The binder covers the last strand of its target, a DUF5615 domain-containing protein, together with the loop leading into that strand and the face of a nearby helix. This surface offers backbone groups for hydrogen bonding, a hydrophobic patch and several acidic side chains. The binder is a nanobody, and both chains are numbered sequentially, without an antibody numbering scheme.

Target sequence: MRLLFDQNISFRITKKLTVLFPECRHVSDCGLMNCEDHEIWEYAQKNDYSIVTFDSDFYDISVIDGHPPKIIWIRIGNLTTKDIVQLLTKNKAVIDKFIDSDDFKDISCLEID

Starting binder: EVQLVESGGGVVQPGRSLRLSCAASGFTFRKYGMHWVRQAPGKGLEWIGNILLGGFTNYNPSLKSLVTISRDDSTNTLYLQMNSLRAEDTAIYYCARGPANTLLLSYRPGYFDSWGKGTLVTVSS

Predicted complex (target, then binder):
């Protein structure tokens, strides 16, 4: 699965996810560190990423513009990179279905809190 | 019109089990996450758990060992199995529909805009 981590998540996360999400990237790897949320949105849409974020702004965009891209919104505060890896590992099955399953085609956002 | 109708409540002795049902109509049931919430007398709402599209379940950690949530998409019915009932489980039990475009892994106040009328469970000797 192609996950794109926004600027509020440590870029080091991609190295920790090579087994679970080998195609994941961080906005720093894509030249997007100083971009507006809509620019990140458009990049994700064009390049078939799902956005992982702490920020409600991507949810707000998804309400107006729909998907793709799908949004994984982590609403738990004060998470370390290891905590985020553990959270994604714990929820791997639902994340995979959310992104890939036709049953979830009308669902734009997964909220984890 | 969205309708959620709970049933199966009543008076039950401590230590017994009870299965509640929620009959859903007016929407495409299989496309929504469904939740159970209860309210004990004089208390606030307490989230019990949910069952998402695809059958994924999440539970309030304090109730996890006591309850099981299931659904039958062919009959548009949500179920709550409660075991080893105690006096503190006396409450009005509500089913609620989750949001249309979002999977919720836990309780979020304000996200449930369609609720049943509730069914009263009284655990008493």
């Amino acid at each position: 699965m192609r996950l794109l981590f926004d600027q509020n998540i440590s870029f080091r996360i991609t190295k920790k996810l090579t087994v679970l999400f080998p195609e994941c990237r961080h906005v720093s790897d894509c030249g997007l560190m100083n971009c507006e949320d809509h620019e990140i949105w458009e990049y994700a849409q064009k390049n078939d990423y799902s956005i992982v974020t702490f920020d409600s702004d991507f949810y707000d965009i998804s309400v107006i513009d729909g998907h793709p891209p799908k949004i994984i919104w982590i609403r738990i505060g004060n998470l370390t990179t290891k905590d985020i890896v553990q959270l994604l590992t714990k929820n791997k099955a639902v994340i995979d279905k959310f992104i890939d399953s036709d049953d979830f085609k009308d669902i734009s956002c997964l909220e984890i809190d | 019109e969205v309708q959620l109708v709970e049933s199966g409540g009543g008076v039950v002795q401590p230590g017994r089990s009870l299965r509640l049902s929620c009959a859903a109509s007016g929407f495409t049931f299989r496309k929504y996450g469904m939740h159970w919430v209860r309210q004990a007398p004089g208390k606030g709402l307490e989230w019990i758990g949910n069952i998402l599209l695809g059958g994924f379940t999440n539970y309030n950690p304090s109730l996890k060992s006591l309850v099981t949530i299931s659904r039958d998409d062919s009959t548009n019915t949500l179920y709550l199995q409660m075991n080893s009932l105690r006096a503190e489980d006396t409450a009005i039990y509500y089913c609620a529909r989750g949001p249309a475009n979002t999977l919720l892994l836990s309780y979020r106040p304000g996200y449930f805009d369609s609720w049943g009328k509730g069914t009263l469970v009284t655990v008493s000797s």

At the start, the binder's CDR3 loop pairs its backbone with target Ser108, Cys109 and Glu111. CDR2 rests on the target's helix and loop, while CDR1 reaches target Asp106. All structures and binding effects here come from computation, not from measurement. Each design is made from the parent sequence, meaning the best one so far, and compared with it.

## Design 1: Y107F

Binder Tyr107, in CDR3, only grazes target Asp113, and Y107F removes its hydroxyl. Placed in the parent sequence, the change shifts predicted binding very unfavorably. No reliable bound arrangement emerges. The tyrosine's marginal contact does not explain so large a loss.

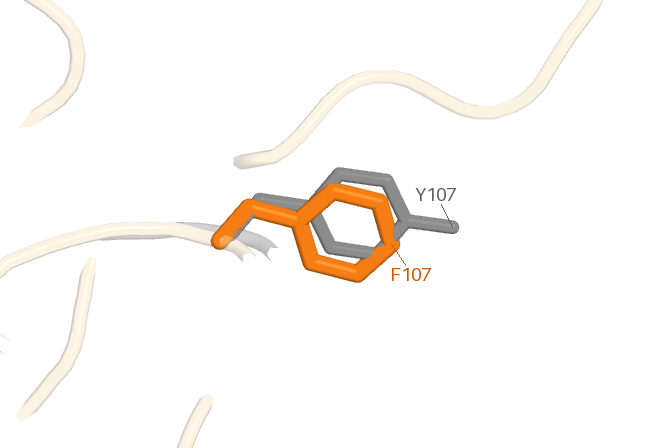
Y107F is shown with the old side chain gray and the new one orange; target residues, blue in close-ups, are too distant to appear here. These views use one predicted model apiece and draw its polar contacts as dashes; the text goes by what most predictions agree on, which may be fewer bonds.

## Design 2: N101G

Binder Asn101, in CDR3, hydrogen-bonds through its backbone to target Ser108 and Cys109. Carrying N101G, the nanobody is probably a weaker binder than the parent sequence. Glycine keeps those bonds, so the cost may come from a more flexible loop.

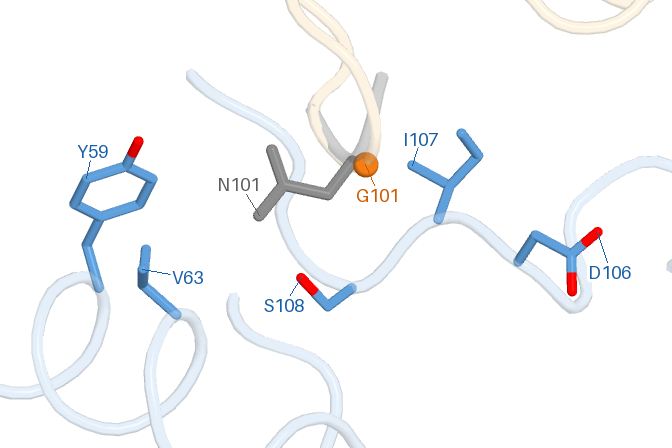
N101G is shown near target Tyr59, Ile107 and Ser108.

## Design 3: N101A and Y111N

N101A shortens the same binder residue, while Y111N replaces a CDR3 tyrosine that lies against target Glu111 and hydrogen-bonds to it. If both are applied, binding is expected to go down. Ala101 preserves the backbone bonds, but Asn111 scarcely reaches target Glu111. Losing the tyrosine's contacts is a plausible cause, although neither change is tested alone.

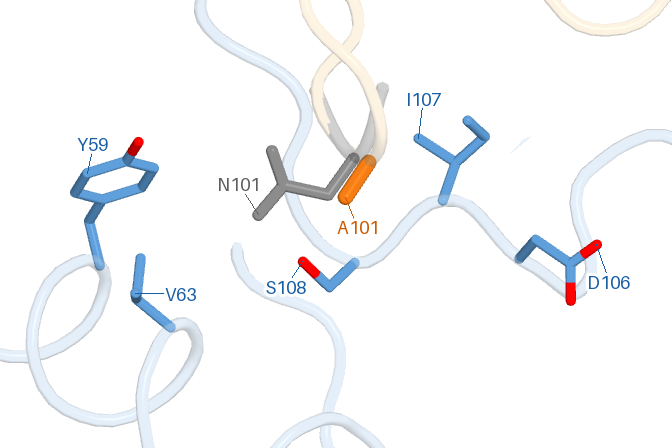
N101A is shown near target Tyr59, Ile107 and Ser108.

## Design 4: R108G

Binder Arg108, in CDR3, forms salt bridges with target Glu111 and Asp113 while lying against the like-charged target Arg75. With R108G, predicted affinity falls steeply. The binder can no longer be placed with confidence, probably because glycine offers the acidic pair neither charge nor reach.

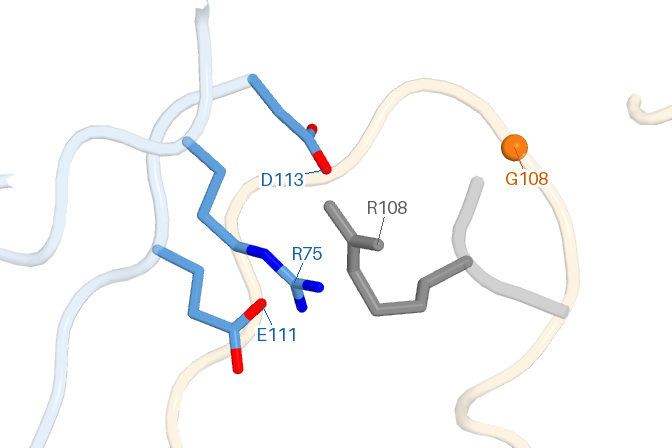
R108G is laid onto the parent's pose beside target Arg75, Glu111 and Asp113.

## Design 5: A100P and N101G

A100P replaces a CDR3 alanine that brushes target Ile107, and N101G again alters the residue bonded to target Ser108 and Cys109. Together they shift modelled binding far in the unfavorable direction, leaving no convincing complex. A rigid proline beside a flexible glycine may misdirect the loop as it approaches the strand.

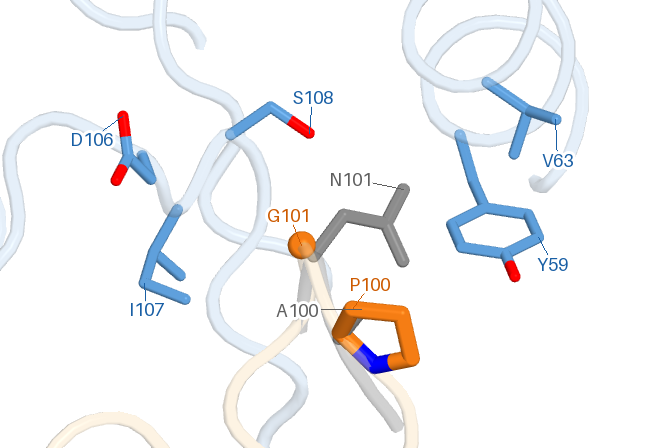
A100P and N101G are shown near target Asp106, Ile107 and Ser108.

## Design 6: N101G and S106G

Here N101G, beside target Ser108, accompanies S106G, which removes a CDR3 serine hydrogen-bonded to target Asp113. Carrying both, the nanobody is probably a stronger binder than the parent sequence, and it becomes the new parent.

Binder Gly101 keeps its backbone bonds. Gly106 hardly meets target Asp113, but binder Leu105 gains a backbone hydrogen bond to that residue. Binder Thr102 trades its packing on target Cys109 and Glu111 for Tyr59, and binder Leu103 loses target Phe98. Since N101G alone is unfavorable, S106G makes the difference in this background, perhaps by letting the backbone pair further along the target.

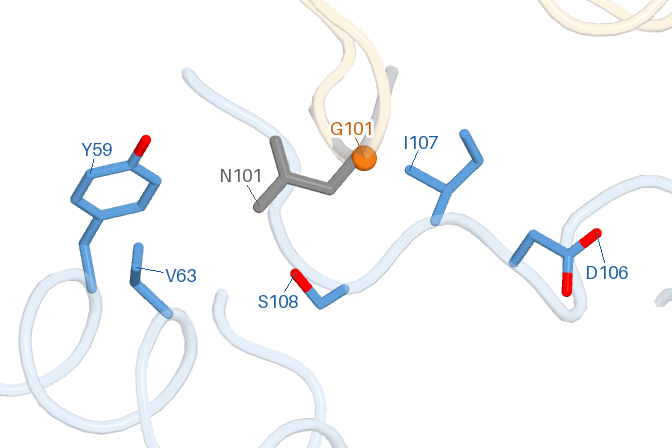
The N101G change of this pair is shown near target Tyr59, Ile107 and Ser108.

## Design 7: G106K

G106K puts a long, positive side chain on binder Gly106, which lightly touches target Asp113. If it is applied, binding is predicted to go down sharply. No dependable pose is found. Despite the nearby acid, this position may need glycine's small size or backbone freedom more than a complementary charge.

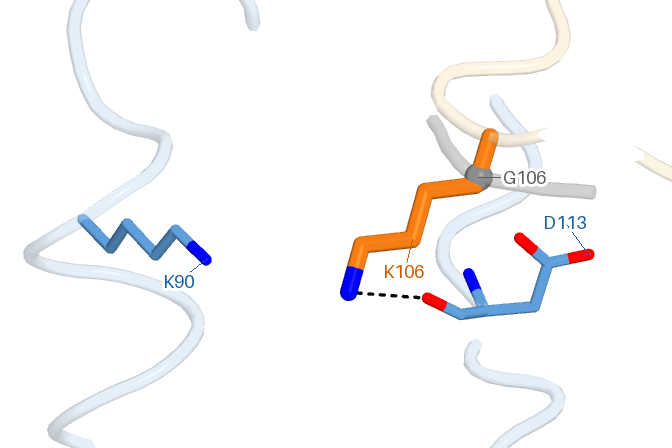
G106K is shown with target Lys90 and Asp113.

## Design 8: K31N

Binder Lys31, in CDR1, makes a salt bridge with target Asp106. With K31N, computed affinity rises, and the change joins the parent sequence. Asn31 only skims target Asp106 and Ile107. Elsewhere, binder Arg108 regains a salt bridge to target Asp113, and binder Leu103 loses contact with target Leu110. A surface salt bridge often barely repays the cost of shedding water, so giving this one up may be cheap and let CDR3 settle better.

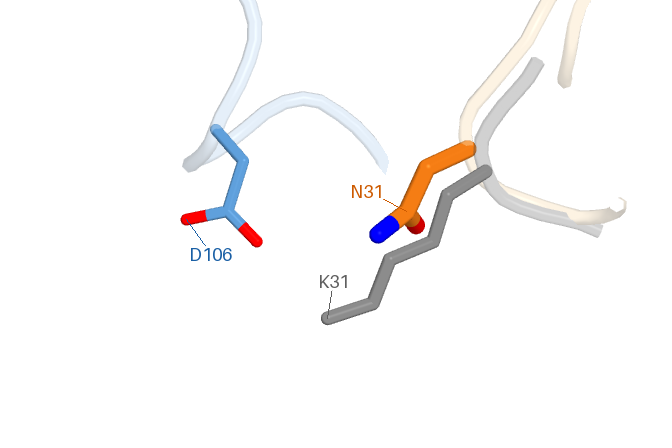
K31N is shown beside target Asp106.

## Design 9: R108E

R108E reverses the charge of binder Arg108, which bridges target Glu111 and Asp113. In the parent sequence, it shifts predicted binding very unfavorably, and no trustworthy complex results. Repulsion from the acids likely outweighs any attraction to target Arg75. Together with R108G, this suggests that the positive charge matters.

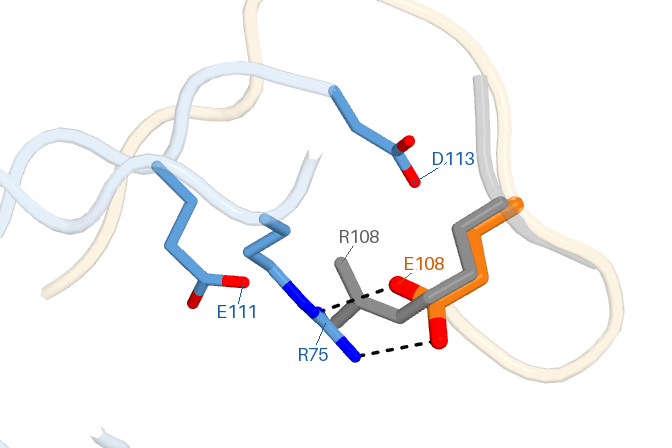
R108E is shown with target Arg75, Glu111 and Asp113.

## Design 10: L104F

Binder Leu104, in CDR3, leans on target Glu111. Carrying L104F, the nanobody is probably a much weaker binder than the parent sequence. Its position on the target becomes uncertain. The broad, rigid ring may fit poorly between neighbors whose backbones must stay close to the target strand.

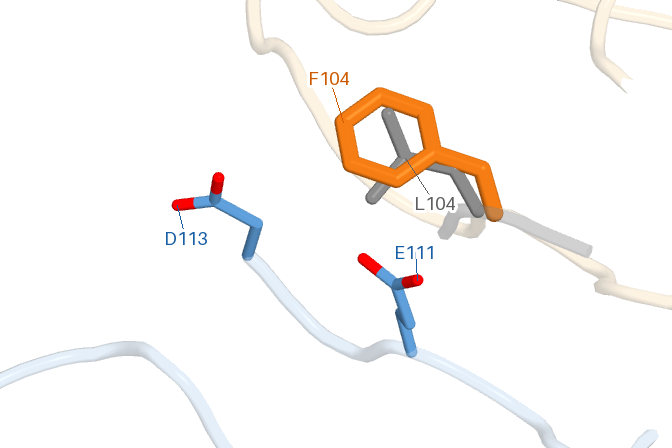
L104F is shown with target Glu111 and Asp113.

## Design 11: N31Y and L105V

N31Y enlarges binder Asn31, which skims target Asp106 and Ile107. L105V shortens a CDR3 leucine that nestles among target Asn91, Val94, Leu110 and Ile112 and pairs its backbone with Glu111 and Asp113. If both are applied, binding is expected to go down.

Val105 keeps the backbone bonds but packs only against target Ile112. Tyr31 just brushes target Ile107, and binder Tyr111 comes away from target Glu111. Valine's shorter reach is a likely cause, though the two changes cannot be separated.

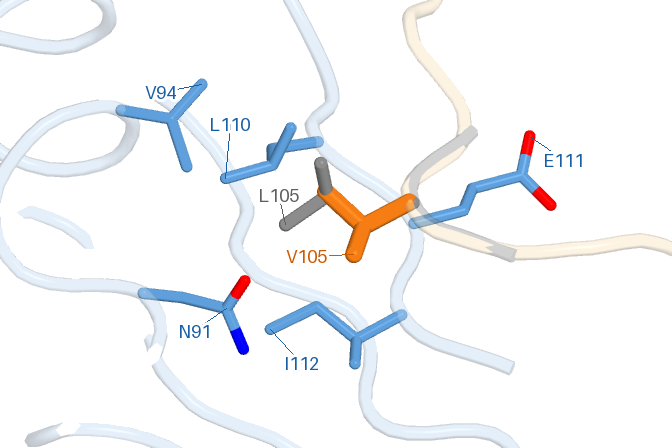
L105V is shown with target Asn91, Val94, Leu110 and Ile112.

## Design 12: F56Y

Binder Phe56, in CDR2, covers Ala93, Val94 and Lys97 on the target helix. With F56Y, modelled affinity falls. Tyr56 keeps target Lys97 and picks up Phe104 but leaves Ala93 and Val94, while binder Leu103 recovers target Leu110. The added hydroxyl may draw the ring off the nonpolar part of the helix.

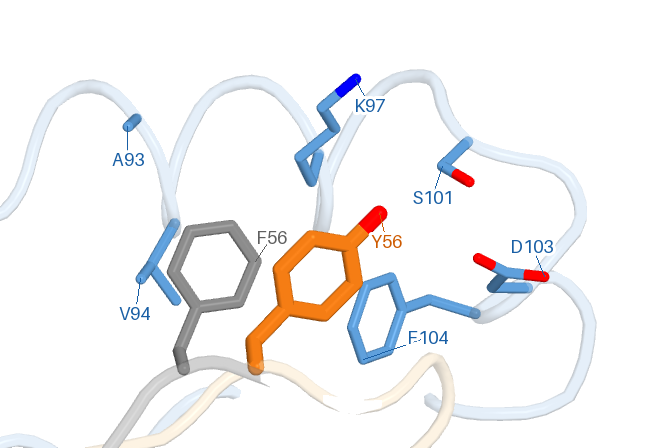
F56Y is shown with target Ala93, Val94, Lys97 and Phe104.

## Design 13: L105P

L105P replaces the binder leucine that spans the target's helix and strand and bonds to the backbone of Glu111 and Asp113. Placed in the parent sequence, it causes a large unfavorable shift in computed binding. No credible pose remains. Proline lacks an amide hydrogen and restricts the backbone, so it probably breaks the strand pairing.

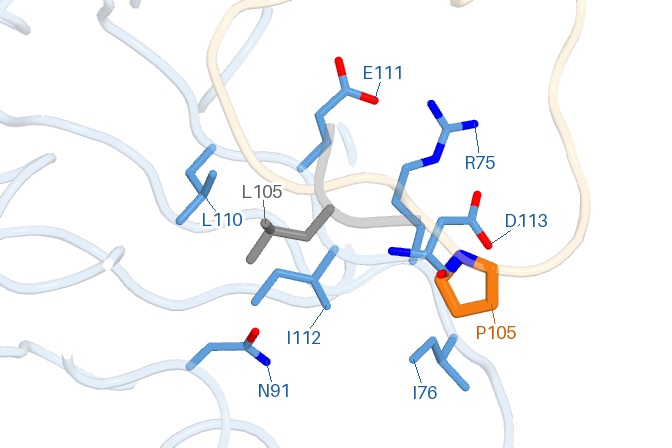
L105P is laid onto the parent's pose near target Leu110, Glu111, Ile112 and Asp113.

## Design 14: L104Y and L105M

These changes replace binder Leu104, against target Glu111, and Leu105, whose contacts include target Val94, Leu110 and Ile112. Carrying L104Y and L105M, the nanobody probably binds far more weakly than the parent sequence. The complex is too uncertain to assign contacts. The result echoes the aromatic ring of L104F, but methionine may also contribute.

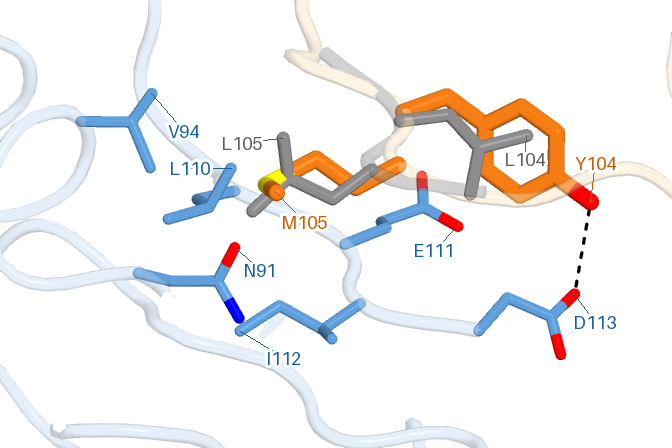
L104Y and L105M are shown with target Val94, Leu110, Glu111 and Ile112.

## Design 15: G101Y

Binder Gly101 holds target Ser108 and Cys109 through its backbone. If G101Y is applied, binding is predicted to go down greatly. Those bonds survive, binder Thr102 gains hydrogen bonds to target Cys109 and Glu111, and binder Phe56 reaches target Phe104. However, binder Thr102, Arg108 and Tyr111 lose packing against target Tyr59, Asp113 and Glu111, respectively. This mixed exchange does not clearly explain the large drop, though the ring may crowd the loop.

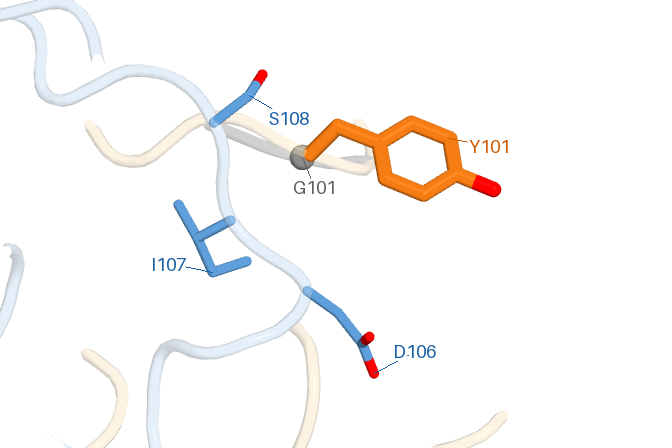
G101Y is shown with target Asp106, Ile107 and Ser108.

## Design 16: L53D

Binder Leu53, in CDR2, sits against Phe104 and Ile107 in the target loop. With L53D, predicted affinity falls steeply, and no well-defined complex is obtained. Aspartate probably pays heavily for leaving water to face hydrophobic side chains.

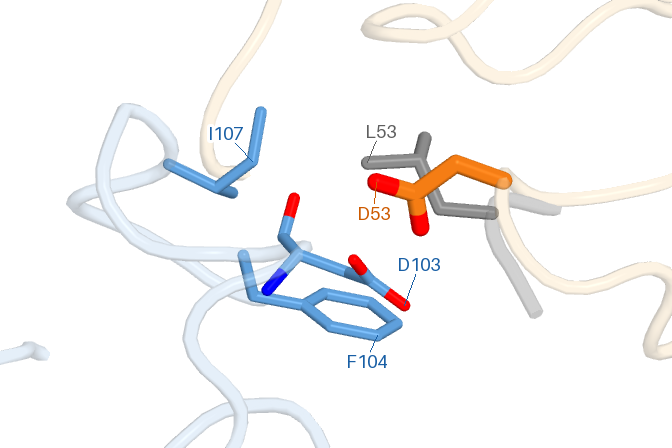
L53D is laid onto the parent's pose near target Asp103, Phe104 and Ile107.

## What the target wants

The best overall is design 8, which carries K31N, N101G and S106G. It is predicted to bind far better than the starting binder, with a confidently modelled interface.

Final binder: EVQLVESGGGVVQPGRSLRLSCAASGFTFRNYGMHWVRQAPGKGLEWIGNILLGGFTNYNPSLKSLVTISRDDSTNTLYLQMNSLRAEDTAIYYCARGPAGTLLLGYRPGYFDSWGKGTLVTVSS

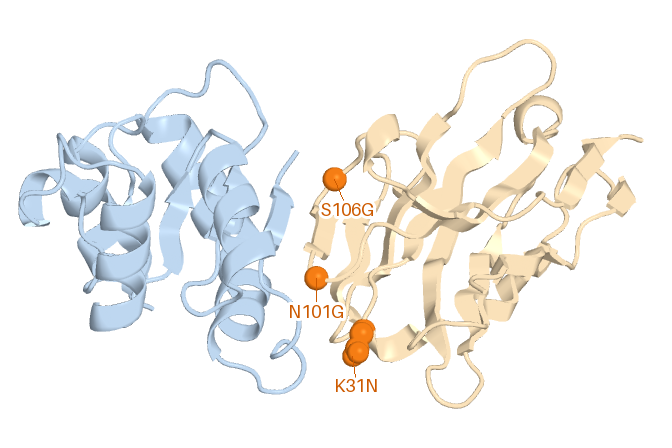
The whole final complex is shown with the target pale blue, the binder pale orange and the side chains that differ from the start as orange spheres.

The predictions favor a CDR3 whose backbone, at binder positions 101, 103 and 105, pairs with the target from Ser108 to Asp113. Leucine suits binder positions 104 and 105, with the latter reaching across to the target helix. Glycines at binder positions 101 and 106 are favored as a pair, although Gly101 alone is not. Binder Thr102 and Leu103 also pack against the target, but no alternatives are tested.

Around that pairing, the predictions favor binder Arg108 facing the target's acidic Glu111 and Asp113, and hydrophobic Leu53 and Phe56 covering the target's loop and helix. Neutral asparagine is preferred to lysine at binder position 31. Binder Tyr107 is worth keeping despite its slight contact, and probably Tyr111 too.

The changes to avoid in the binder, by these predictions, are proline in the paired stretch, aromatic rings at 101 or 104, lysine at 106, loss of the positive charge at 108, and added charge or polarity at 53 or 56.